# Mutating a minibinder against a bacterial molybdenum cofactor carrier

The target, a bacterial molybdenum cofactor carrier: MSRFPEQLRRKEQGEEDSYFARRDRELVQALAAAPRVVSGGQSGVDRAALDAALALRLSCGGWCPRGRRAEDGVIAARYPLRETPSADYPERTAWNVRDSDATLILCRGAPRGGTALTLRLAREQGRAVLVCDLEGEPAIAPVLDWLVDEGVRVLNCAGPRESGAPGIECAARAWFADLFAAWRIALERDAGR

The starting minibinder, 63 residues long: MIYDPKYSKAFKVFRKLIRKYGIKDPEKARELFKEKMREARRKEKSEEEAIKMAKELIEELRK

Here is the predicted structure of the unmutated complex.
């Protein structure tokens, strides 16, 4: 019975330790490369992005106004948002553009109001920006290609509030879910190459 | 879907060189490169200039 030889056990333990050390390094690198979704937490497209990310257990966050203000009341605590110093929507919009690699705008038709502000801020800051019109029922593949080609890890998601485009929150949530699931897979494949 | 010049070749060159030279802190290197590409976009640099910037940053990081 015995005694399993100490040398054999130590060799097996050494091989396991080397394997686990390599797996741990690969895991840390994979987590550092994982996609992250940010938004301002407003009703509509902002909320849809956070809901889709949470459902997929993706890293998410972003800046919201002081007081966690949104048109439908105080933003629920489950959304992991930080507050900007002021309660002004433009400040938190600028901070989300600043603190991301790229901005994806979902809208119906041309960007207007706060959505147009987001587009202008992204251009002024030199951030990659893409406007996607949901009326055209856009495929996710070109957007996914853009995310990969531009090296995006932190994506700011923006678009109209629900009152400005009724029904957009539900439509955007479904569309984001498909995009984010594919994005995670694409980044995992790219990291393994 | 428009509004942003693509520097996809510059990003591809940068990723390849990071692996080739085993850059010590690749996450820091990627953040520095993204900042360089933001500058390039603001100044409306060509993709060839962006590729040159990628190569220059890698040479700096190898020192």
């Amino acid at each position: 019975m015995s005694r399993f030889p100490e040398q054999l056990r130590r060799k097996e333990q050494g091989e396991e330790d080397s394997y686990f050390a390599r797996r741990d390094r690969e895991l840390v690198q994979a987590l550092a490369a994982a996609p992250r979704v940010v938004s301002g937490g407003q009703s509509g497209v902002d909320r849809a992005a956070l809901d889709a990310a949470l459902a997929l257990r993706l890293s998410c966050g972003g800046w919201c106004p002081r007081g966690r203000r949104a048109e439908d009341g105080v933003i629920a605590a489950r959304y992991p948002l930080r507050e900007t110093p002021s309660a002004d929507y433009p400040e938190r919009t600028a901070w989300n553009v600043r603190d991301s690699d790229a901005t994806l705008i979902l809208c119906r038709g041309a960007p207007r109001g706060g959505t147009a502000l987001t587009l202008r801020l992204a251009r002024e800051q030199g951030r990659a920006v893409l406007v996607c019109d949901l009326e055209g029922e856009p495929a996710i593949a070109p957007v996914l290609d853009w995310l990969v080609d531009e090296g995006v890890r932190v994506l700011n998601c923006a678009g109209p509030r629900e009152s400005g485009a009724p029904g957009i929150e539900c439509a955007a949530r479904a569309w984001f879910a498909d995009l984010f699931a594919a994005w995670r897979i694409a980044l995992e494949r790219d990291a393994g190459r | 879907m428009i509004y942003d010049p693509k520097y996809s070749k510059a990003f591809k060159v940068f990723r390849k060189l990071i692996r080739k030279y085993g850059i010590k802190d690749p996450e820091k290197a990627r953040e520095l490169f993204k900042e360089k590409m933001r500058e390039a976009r603001r100044k409306e640099k060509s993709e060839e200039e962006a590729i040159k910037m990628a190569k220059e940053l890698i040479e700096e990081l190898r020192k």

The site combined a hydrophobic patch with charged side chains and exposed backbone. Binder Met1 lay against target Cys132 and Val143, while Ser8 and Phe11, on the binder's first helix, met the target stretch from Asp149 to Gly151. On the binder's second helix, Lys34 and Arg38 formed salt bridges with target Asp101, Arg41 paired with target Glu150, and Arg42 hydrogen-bonded to the backbone of target Gln125.

Nothing here was measured; all structures and outcomes were computed. Each design was made from the best one so far, called the baseline, and compared with it.

## Ile2Glu/Phe33Leu/Lys45Leu

With Ile2Glu/Phe33Leu/Lys45Leu included, the binder was predicted to outbind the starting design. In its N-terminal loop, Ile2 had only grazed target Leu130, whereas Glu2 made a backbone-to-backbone hydrogen bond with Val131 on a target strand. Binder positions 33 and 45 made no lasting contact before or after, and binder Arg41 lost its hydrogen bond to the backbone of target Gly126.

Better seating of the loop may explain the gain, although no mutation was tested alone. All three were carried forward.

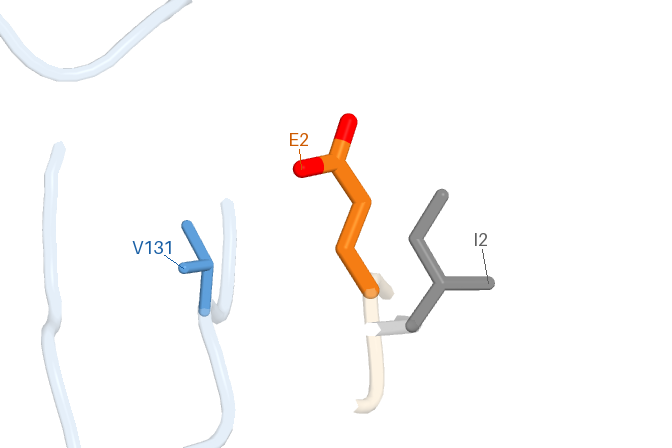
Ile2Glu beside target Val131, with the old side chain in gray, the new one in orange and the target in blue. Each close-up shows one of several predicted models, with close polar atoms joined by dashes; the text goes by what most predictions agree on, which may be fewer bonds.

## Phe11Gly/Arg15Lys

For Phe11Gly/Arg15Lys, the computed effect on binding was strongly favorable. On the binder's first helix, Phe11 had rested against target Asp149 and Glu150, while Gly11 merely brushed Asp149. Binder Arg15 had hydrogen-bonded to the backbone of target Val148 and Asp149 and formed a salt bridge with the latter; Lys15 paired with target Asp190 instead. Binder Arg42 also lost its hold on target Gln125.

The contacts alone did not explain so large a gain. Possibly the aromatic ring had been a poor neighbor for acidic groups, which prefer water or polar partners. Both mutations entered the baseline.

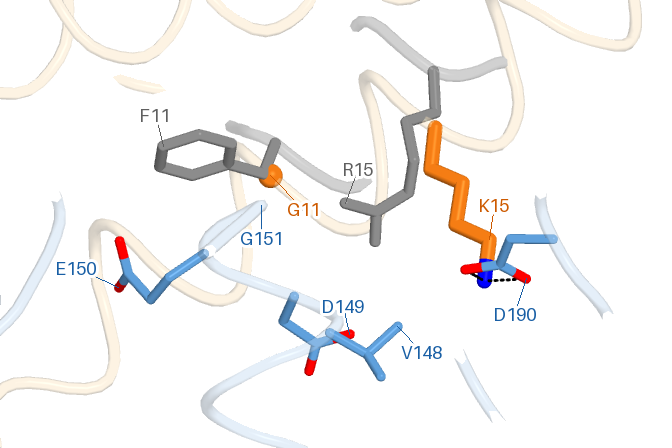
Phe11Gly/Arg15Lys with target Val148, Asp149, Glu150 and Asp190.

## Met1Phe/Glu27Gly

Due to Met1Phe/Glu27Gly, the predicted interaction was severely undermined, and the baseline stayed as it was. Binder Met1 had nestled against target Leu130 and Pro142, and binder Glu27 had skimmed target Gln29, Ala32 and Ala33. The variant could not be placed reliably, so its contacts were unknown. A rigid ring may have fitted worse than flexible methionine, or glycine may have loosened the second helix.

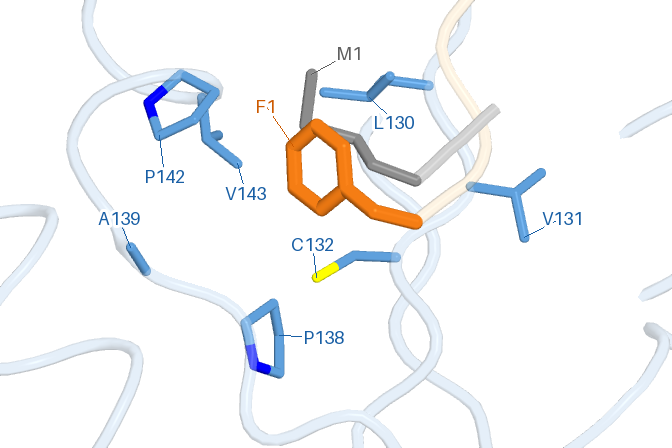
Met1Phe among target Leu130, Cys132, Pro142 and Val143.

## Lys28Ile/Arg41Met

Carrying Lys28Ile/Arg41Met, the binder was expected to fall far short of the baseline, and no dependable complex emerged. Binder Lys28 had no steady partner, but binder Arg41 had lain along target Gly126 and Ala128 while pairing with Glu150. Methionine offers a long side chain without the charge, so losing that salt bridge was a plausible cause.

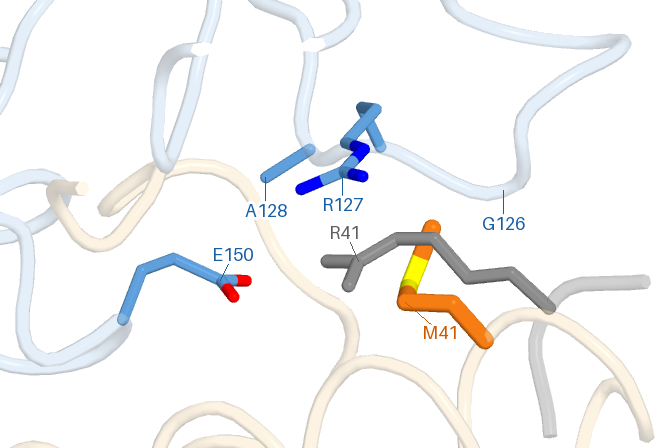
Arg41Met overlaid on the baseline pose, with target Gly126, Ala128 and Glu150.

## Tyr3Arg/Glu27His

The predicted effect of Tyr3Arg/Glu27His on binding was strongly unfavorable, leaving the binder's position uncertain. Binder Tyr3 had sat against target Leu130 and Trp146, a hydrophobic surface probably better suited to an aromatic ring than to charged arginine. Binder Glu27 had made only glancing contact, though its replacement could have contributed.

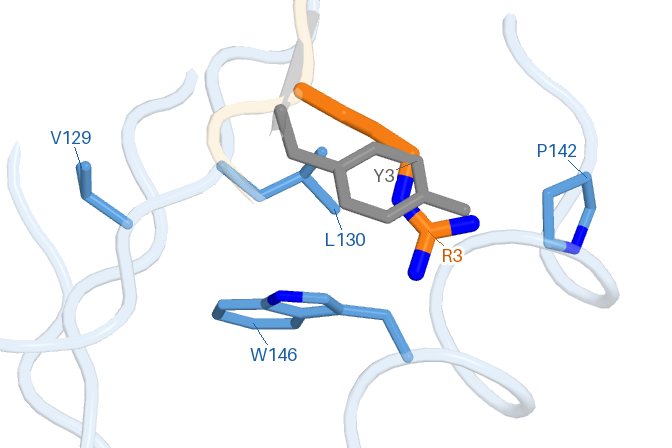
Tyr3Arg with target Val129, Leu130, Pro142 and Trp146.

## Asp25Leu/Glu27Leu/Arg42Lys

With Asp25Leu/Glu27Leu/Arg42Lys, the modelled interaction was greatly weakened and had no trustworthy geometry. Binder Asp25 had lacked a lasting contact, Glu27 had been peripheral, and Arg42 had only brushed target Glu124 to Gly126. Such light contacts did not explain the loss. The new leucines might have disturbed the binder itself, around the start of its second helix.

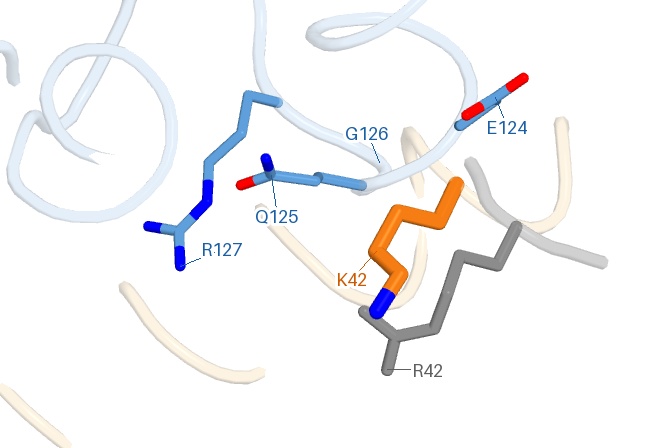
Arg42Lys overlaid on the baseline pose, beside target Glu124 to Arg127.

## Asp25Phe/Lys28Met

With Asp25Phe/Lys28Met in place, the binder was predicted to underperform the baseline by a wide margin, and its placement was unresolved. Neither binder residue had held a steady target contact, so no lost interaction accounted for this. Both mutations exchanged charge for hydrophobicity, which can affect a small protein's fold even away from an interface.

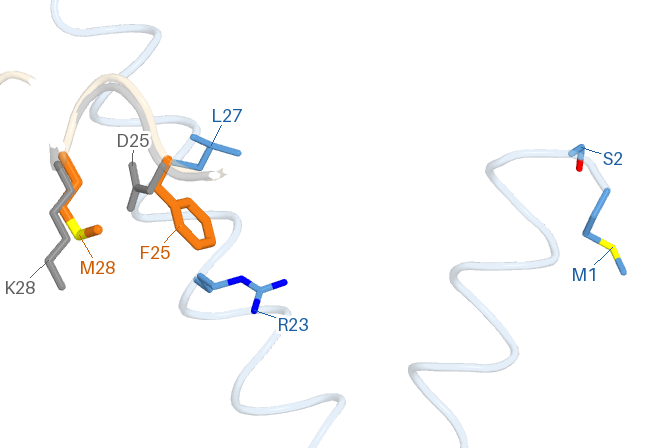
Asp25Phe/Lys28Met with the target's Met1, Ser2, Arg23 and Leu27.

## Lys28Met/Lys34Arg

For Lys28Met/Lys34Arg, the computed effect on binding was very unfavorable, with no credible bound arrangement. Binder Lys34 had fitted against target Asp101 and Gly151, making a salt bridge to the first and a hydrogen bond to the backbone of the second. Arginine keeps the charge, but its broader tip may not have fitted. Lys28Met, shared with the previous design, could also have been responsible.

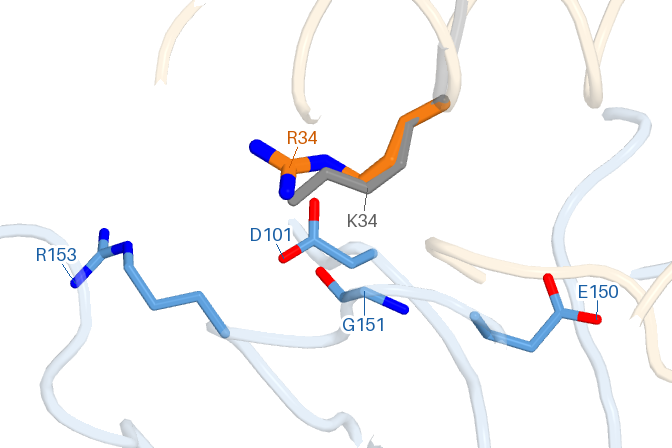
Lys34Arg overlaid on the baseline pose, with target Asp101, Gly151 and Arg153.

## Lys34Leu/Arg41Gln

Owing to Lys34Leu/Arg41Gln, the predicted interaction was badly undermined, and the binder found no clear position. Neutral side chains could not preserve the salt bridges from binder Lys34 to target Asp101 or from binder Arg41 to target Glu150. This suggested that the second helix relied on complementary charge, without showing which position mattered more.

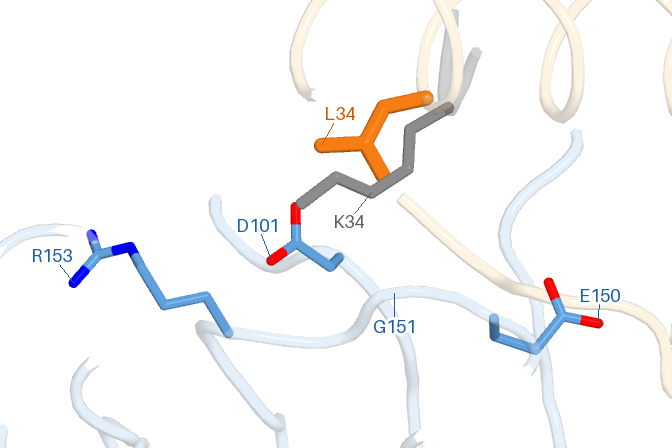
Lys34Leu overlaid on the baseline pose, with target Asp101, Glu150 and Gly151.

## Glu2Ile/Gly11Met/Glu31Arg

A binder bearing Glu2Ile/Gly11Met/Glu31Arg was expected to bind far worse than the baseline, and its contacts could not be assigned. Binder Glu31 had sat near the like-charged target Asp101, so arginine might have relieved a repulsion. However, the design also replaced binder Glu2, whose backbone had bonded to target Val131, and restored bulk at position 11. Those changes may have outweighed any benefit.

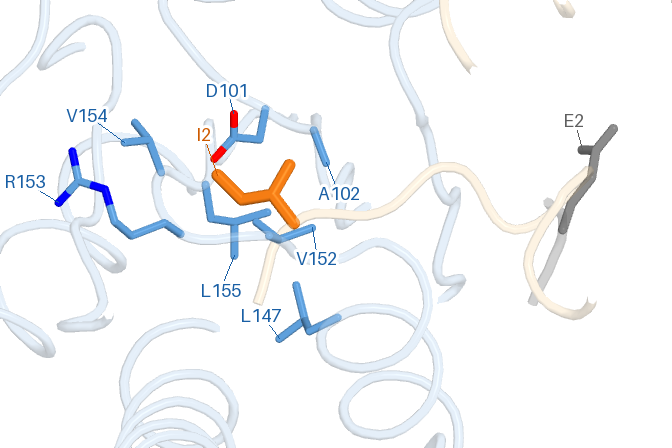
Glu2Ile overlaid on the baseline pose, with target Asp101, Val152, Arg153 and Val154.

## Glu27Leu/Arg38Lys

Glu27Leu/Arg38Lys had a strongly unfavorable predicted effect on binding and yielded no reliable complex. Binder Arg38 had paired with target Asp101 and leaned on target Arg127 despite their shared charge. Lysine is shorter and lacks arginine's flat tip, so it may have served neither role. Glu27Leu, at the rim of the interface, remained an alternative explanation.

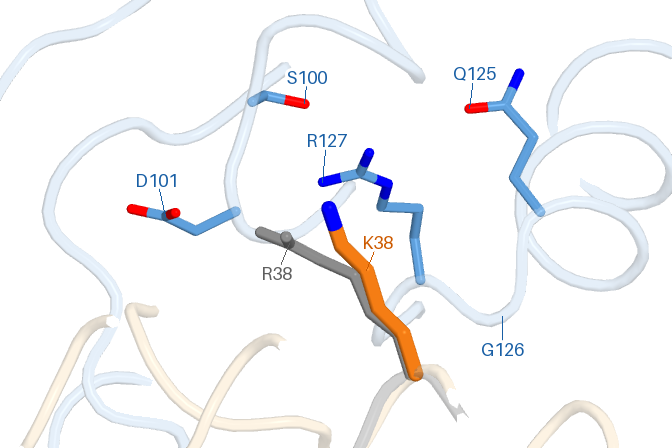
Arg38Lys overlaid on the baseline pose, with target Asp101, Gly126 and Arg127.

## Tyr3Leu/Lys12Ile/Arg41Val

Due to Tyr3Leu/Lys12Ile/Arg41Val, modelled binding was much weaker, with no settled orientation. The binder gave up the ring that had met target Leu130 and Trp146, the Lys12 charge paired with target Asp149, and the Arg41 charge paired with target Glu150. With the loop and both contacting helices altered together, any of these could have mattered.

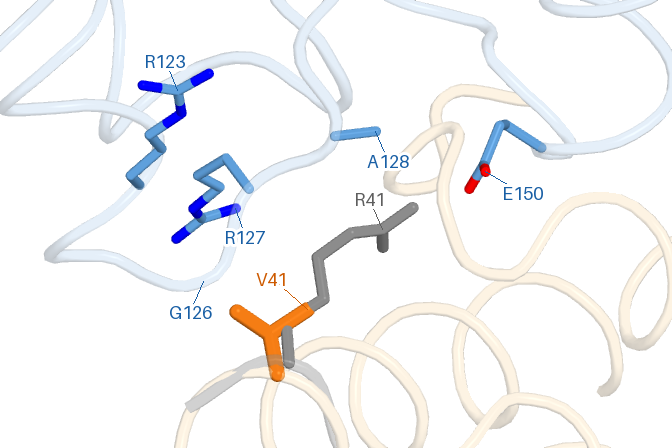
Arg41Val overlaid on the baseline pose, with target Gly126, Ala128 and Glu150.

## Lys15Gly/Lys34Gln/Arg41Ala

With Lys15Gly/Lys34Gln/Arg41Ala included, the binder was predicted to trail far behind the baseline and could not be positioned with confidence. The replaced residues had formed salt bridges with target Asp190, Asp101 and Glu150, respectively. Removing their positive charges probably left the binder poorly matched to these acidic groups.

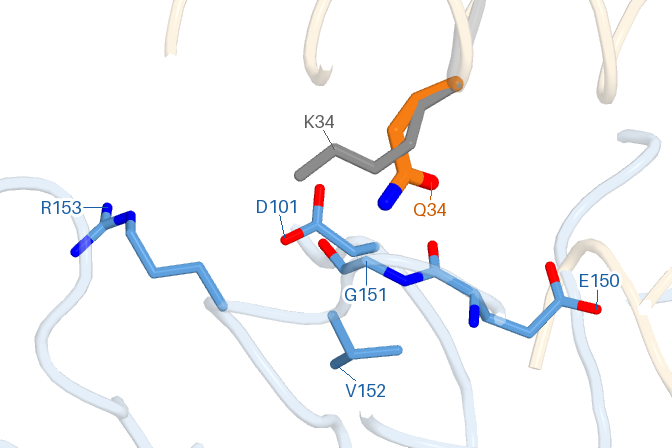
Lys34Gln overlaid on the baseline pose, with target Asp101 and Glu150 to Arg153.

## Lys15Arg/Arg30Ile

For Lys15Arg/Arg30Ile, the computed effect on binding was favorable, and this design became the baseline. Binder Lys15 had paired with target Asp190; Arg15 instead paired with target Asp149, rested on target Val148 and hydrogen-bonded to its backbone. Binder Ile30 lightly touched target Gly151, whereas Arg30 had no steady partner, and binder Met1 gained packing against target Cys132.

Arginine's branched tip can engage a carboxylate and a backbone carbonyl together, which may have helped, though Arg30Ile could share the credit. Its return also hinted that the earlier large gain owed more to Phe11Gly than to Arg15Lys.

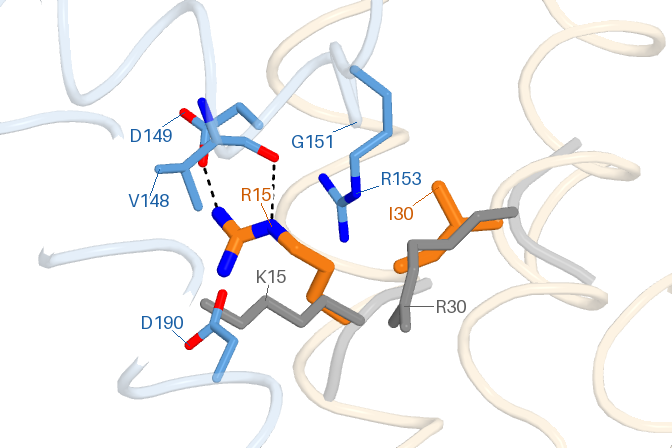
Lys15Arg/Arg30Ile with target Val148, Asp149, Gly151 and Asp190.

## Tyr7Gly/Arg38Lys/Arg42Lys

Through Tyr7Gly/Arg38Lys/Arg42Lys, the predicted interaction was sharply weakened relative to the new baseline, and its geometry became uncertain. Binder Arg38 had rested against target Gly126 and Arg127, while binder Tyr7 had just reached target Glu150 and binder Arg42 had grazed target Gln125 and Gly126. Lysine may have packed less well at position 38, or glycine may have destabilized the first helix.

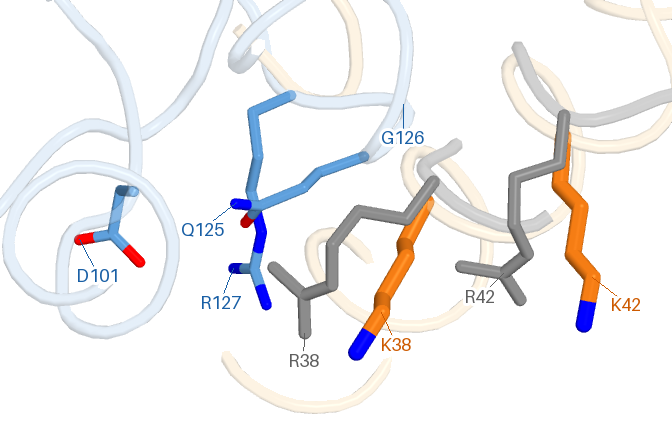
Arg38Lys/Arg42Lys overlaid on the baseline pose, with target Asp101 and Gln125 to Arg127.

## Glu2Phe/Tyr3Val

Carrying Glu2Phe/Tyr3Val, the binder was expected to underperform the baseline severely. Binder Glu2 had made a salt bridge with target Arg123 as well as its backbone hydrogen bond with target Val131; Phe2 simply lay against Val131. Binder Val3 contacted target Val129, Leu130 and Val131 but lacked the tyrosine's contact with Trp146. Binder Arg41 also stopped packing against target Arg127.

Hydrophobic contact along the strand was apparently a poor substitute for the polar bonds and the tyrosine ring.

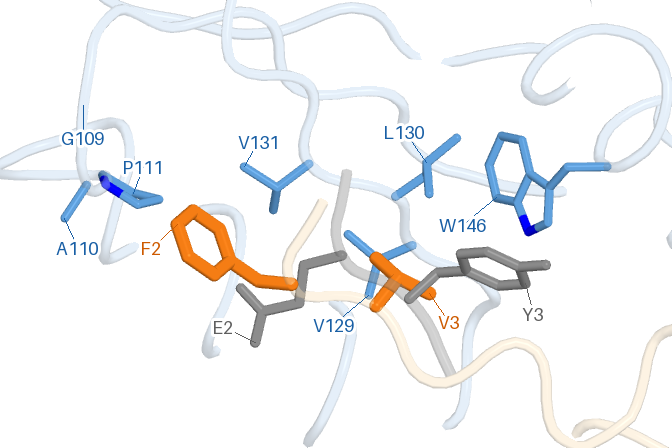
Glu2Phe/Tyr3Val with target Val129, Leu130, Val131 and Trp146.

## Tyr7Val/Arg41Gly

The modelled effect of Tyr7Val/Arg41Gly on binding was strongly unfavorable, with no convincing placement. Binder Arg41 had spanned target Gly126 to Ala128 and paired with Glu150, which glycine could not reproduce. Binder Tyr7 had made little contact, but both replacements are relatively poor helix formers, so the fold may also have suffered.

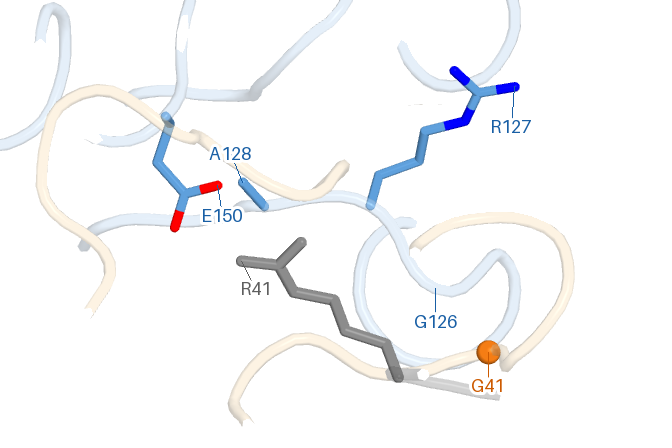
Arg41Gly overlaid on the baseline pose, with target Gly126 to Ala128 and Glu150.

## Lys12Gln/Phe14Leu/Glu35Lys

Due to Lys12Gln/Phe14Leu/Glu35Lys, the predicted interaction was heavily undermined, and no bound structure could be trusted. Binder Lys12 had lain against target Asp149, while binder Phe14 and Glu35 had no persistent target contacts. That hardly explained so large a loss; changed packing or charge balance within the binder may have contributed.

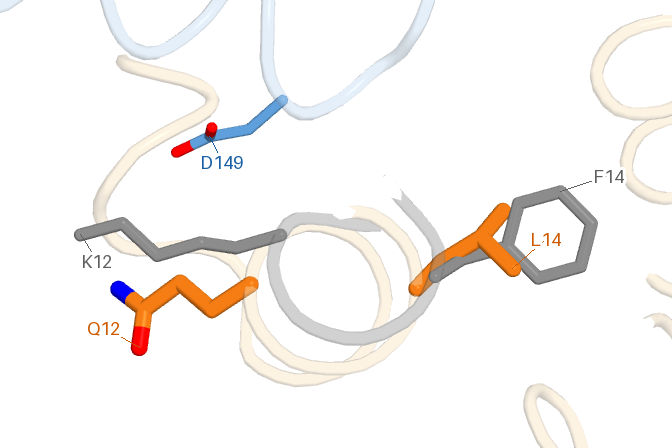
Lys12Gln/Phe14Leu beside target Asp149.

## The best design and what the target favored

The best design came from the Lys15Arg/Arg30Ile step and was predicted to bind far better than the start, with a confidently modelled interface. It carried Ile2Glu/Phe11Gly/Arg30Ile/Phe33Leu/Lys45Leu, position 15 having returned to arginine.

Its sequence: MEYDPKYSKAGKVFRKLIRKYGIKDPEKAIELLKEKMREARRKELSEEEAIKMAKELIEELRK

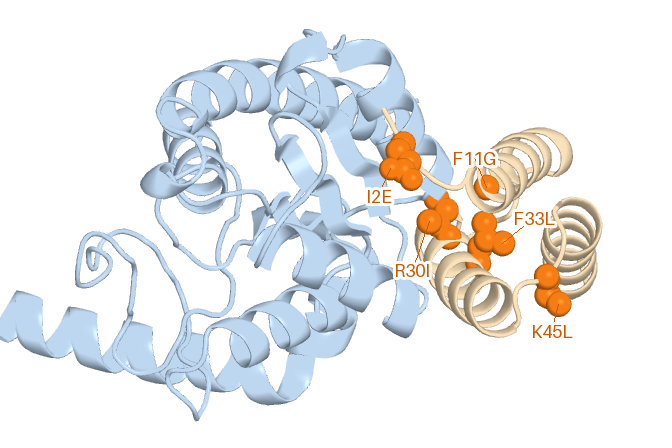
The whole final complex, with the target in pale blue, the binder in pale orange and side chains that differ from the start as orange spheres.

In the binder's N-terminal loop, the predictions favored flexible, hydrophobic Met1 against target Leu130, Cys132 and Pro142, and aromatic Tyr3 against target Leu130 and Trp146. Between them, acidic Glu2 paired with target Arg123 while its backbone bonded to target Val131.

On the first helix, they favored polar and basic side chains facing target Val148 to Glu150, supplied by binder Ser8, Lys12 and Arg15, with glycine at position 11. On the second, they favored binder Lys34 for target Asp101 and Gly151, binder Arg38 against target Gly126 and Arg127, and binder Arg41 along that same loop and paired with target Glu150.

The predictions argued against neutralizing binder positions 34 or 41, removing the ring at position 3, or assuming that lysine and arginine are interchangeable. Designs that replaced the charged binder residues at 25, 27 or 28 also fared badly, despite little target contact there. Because every design combined mutations, these preferences remained inferences about the individual positions.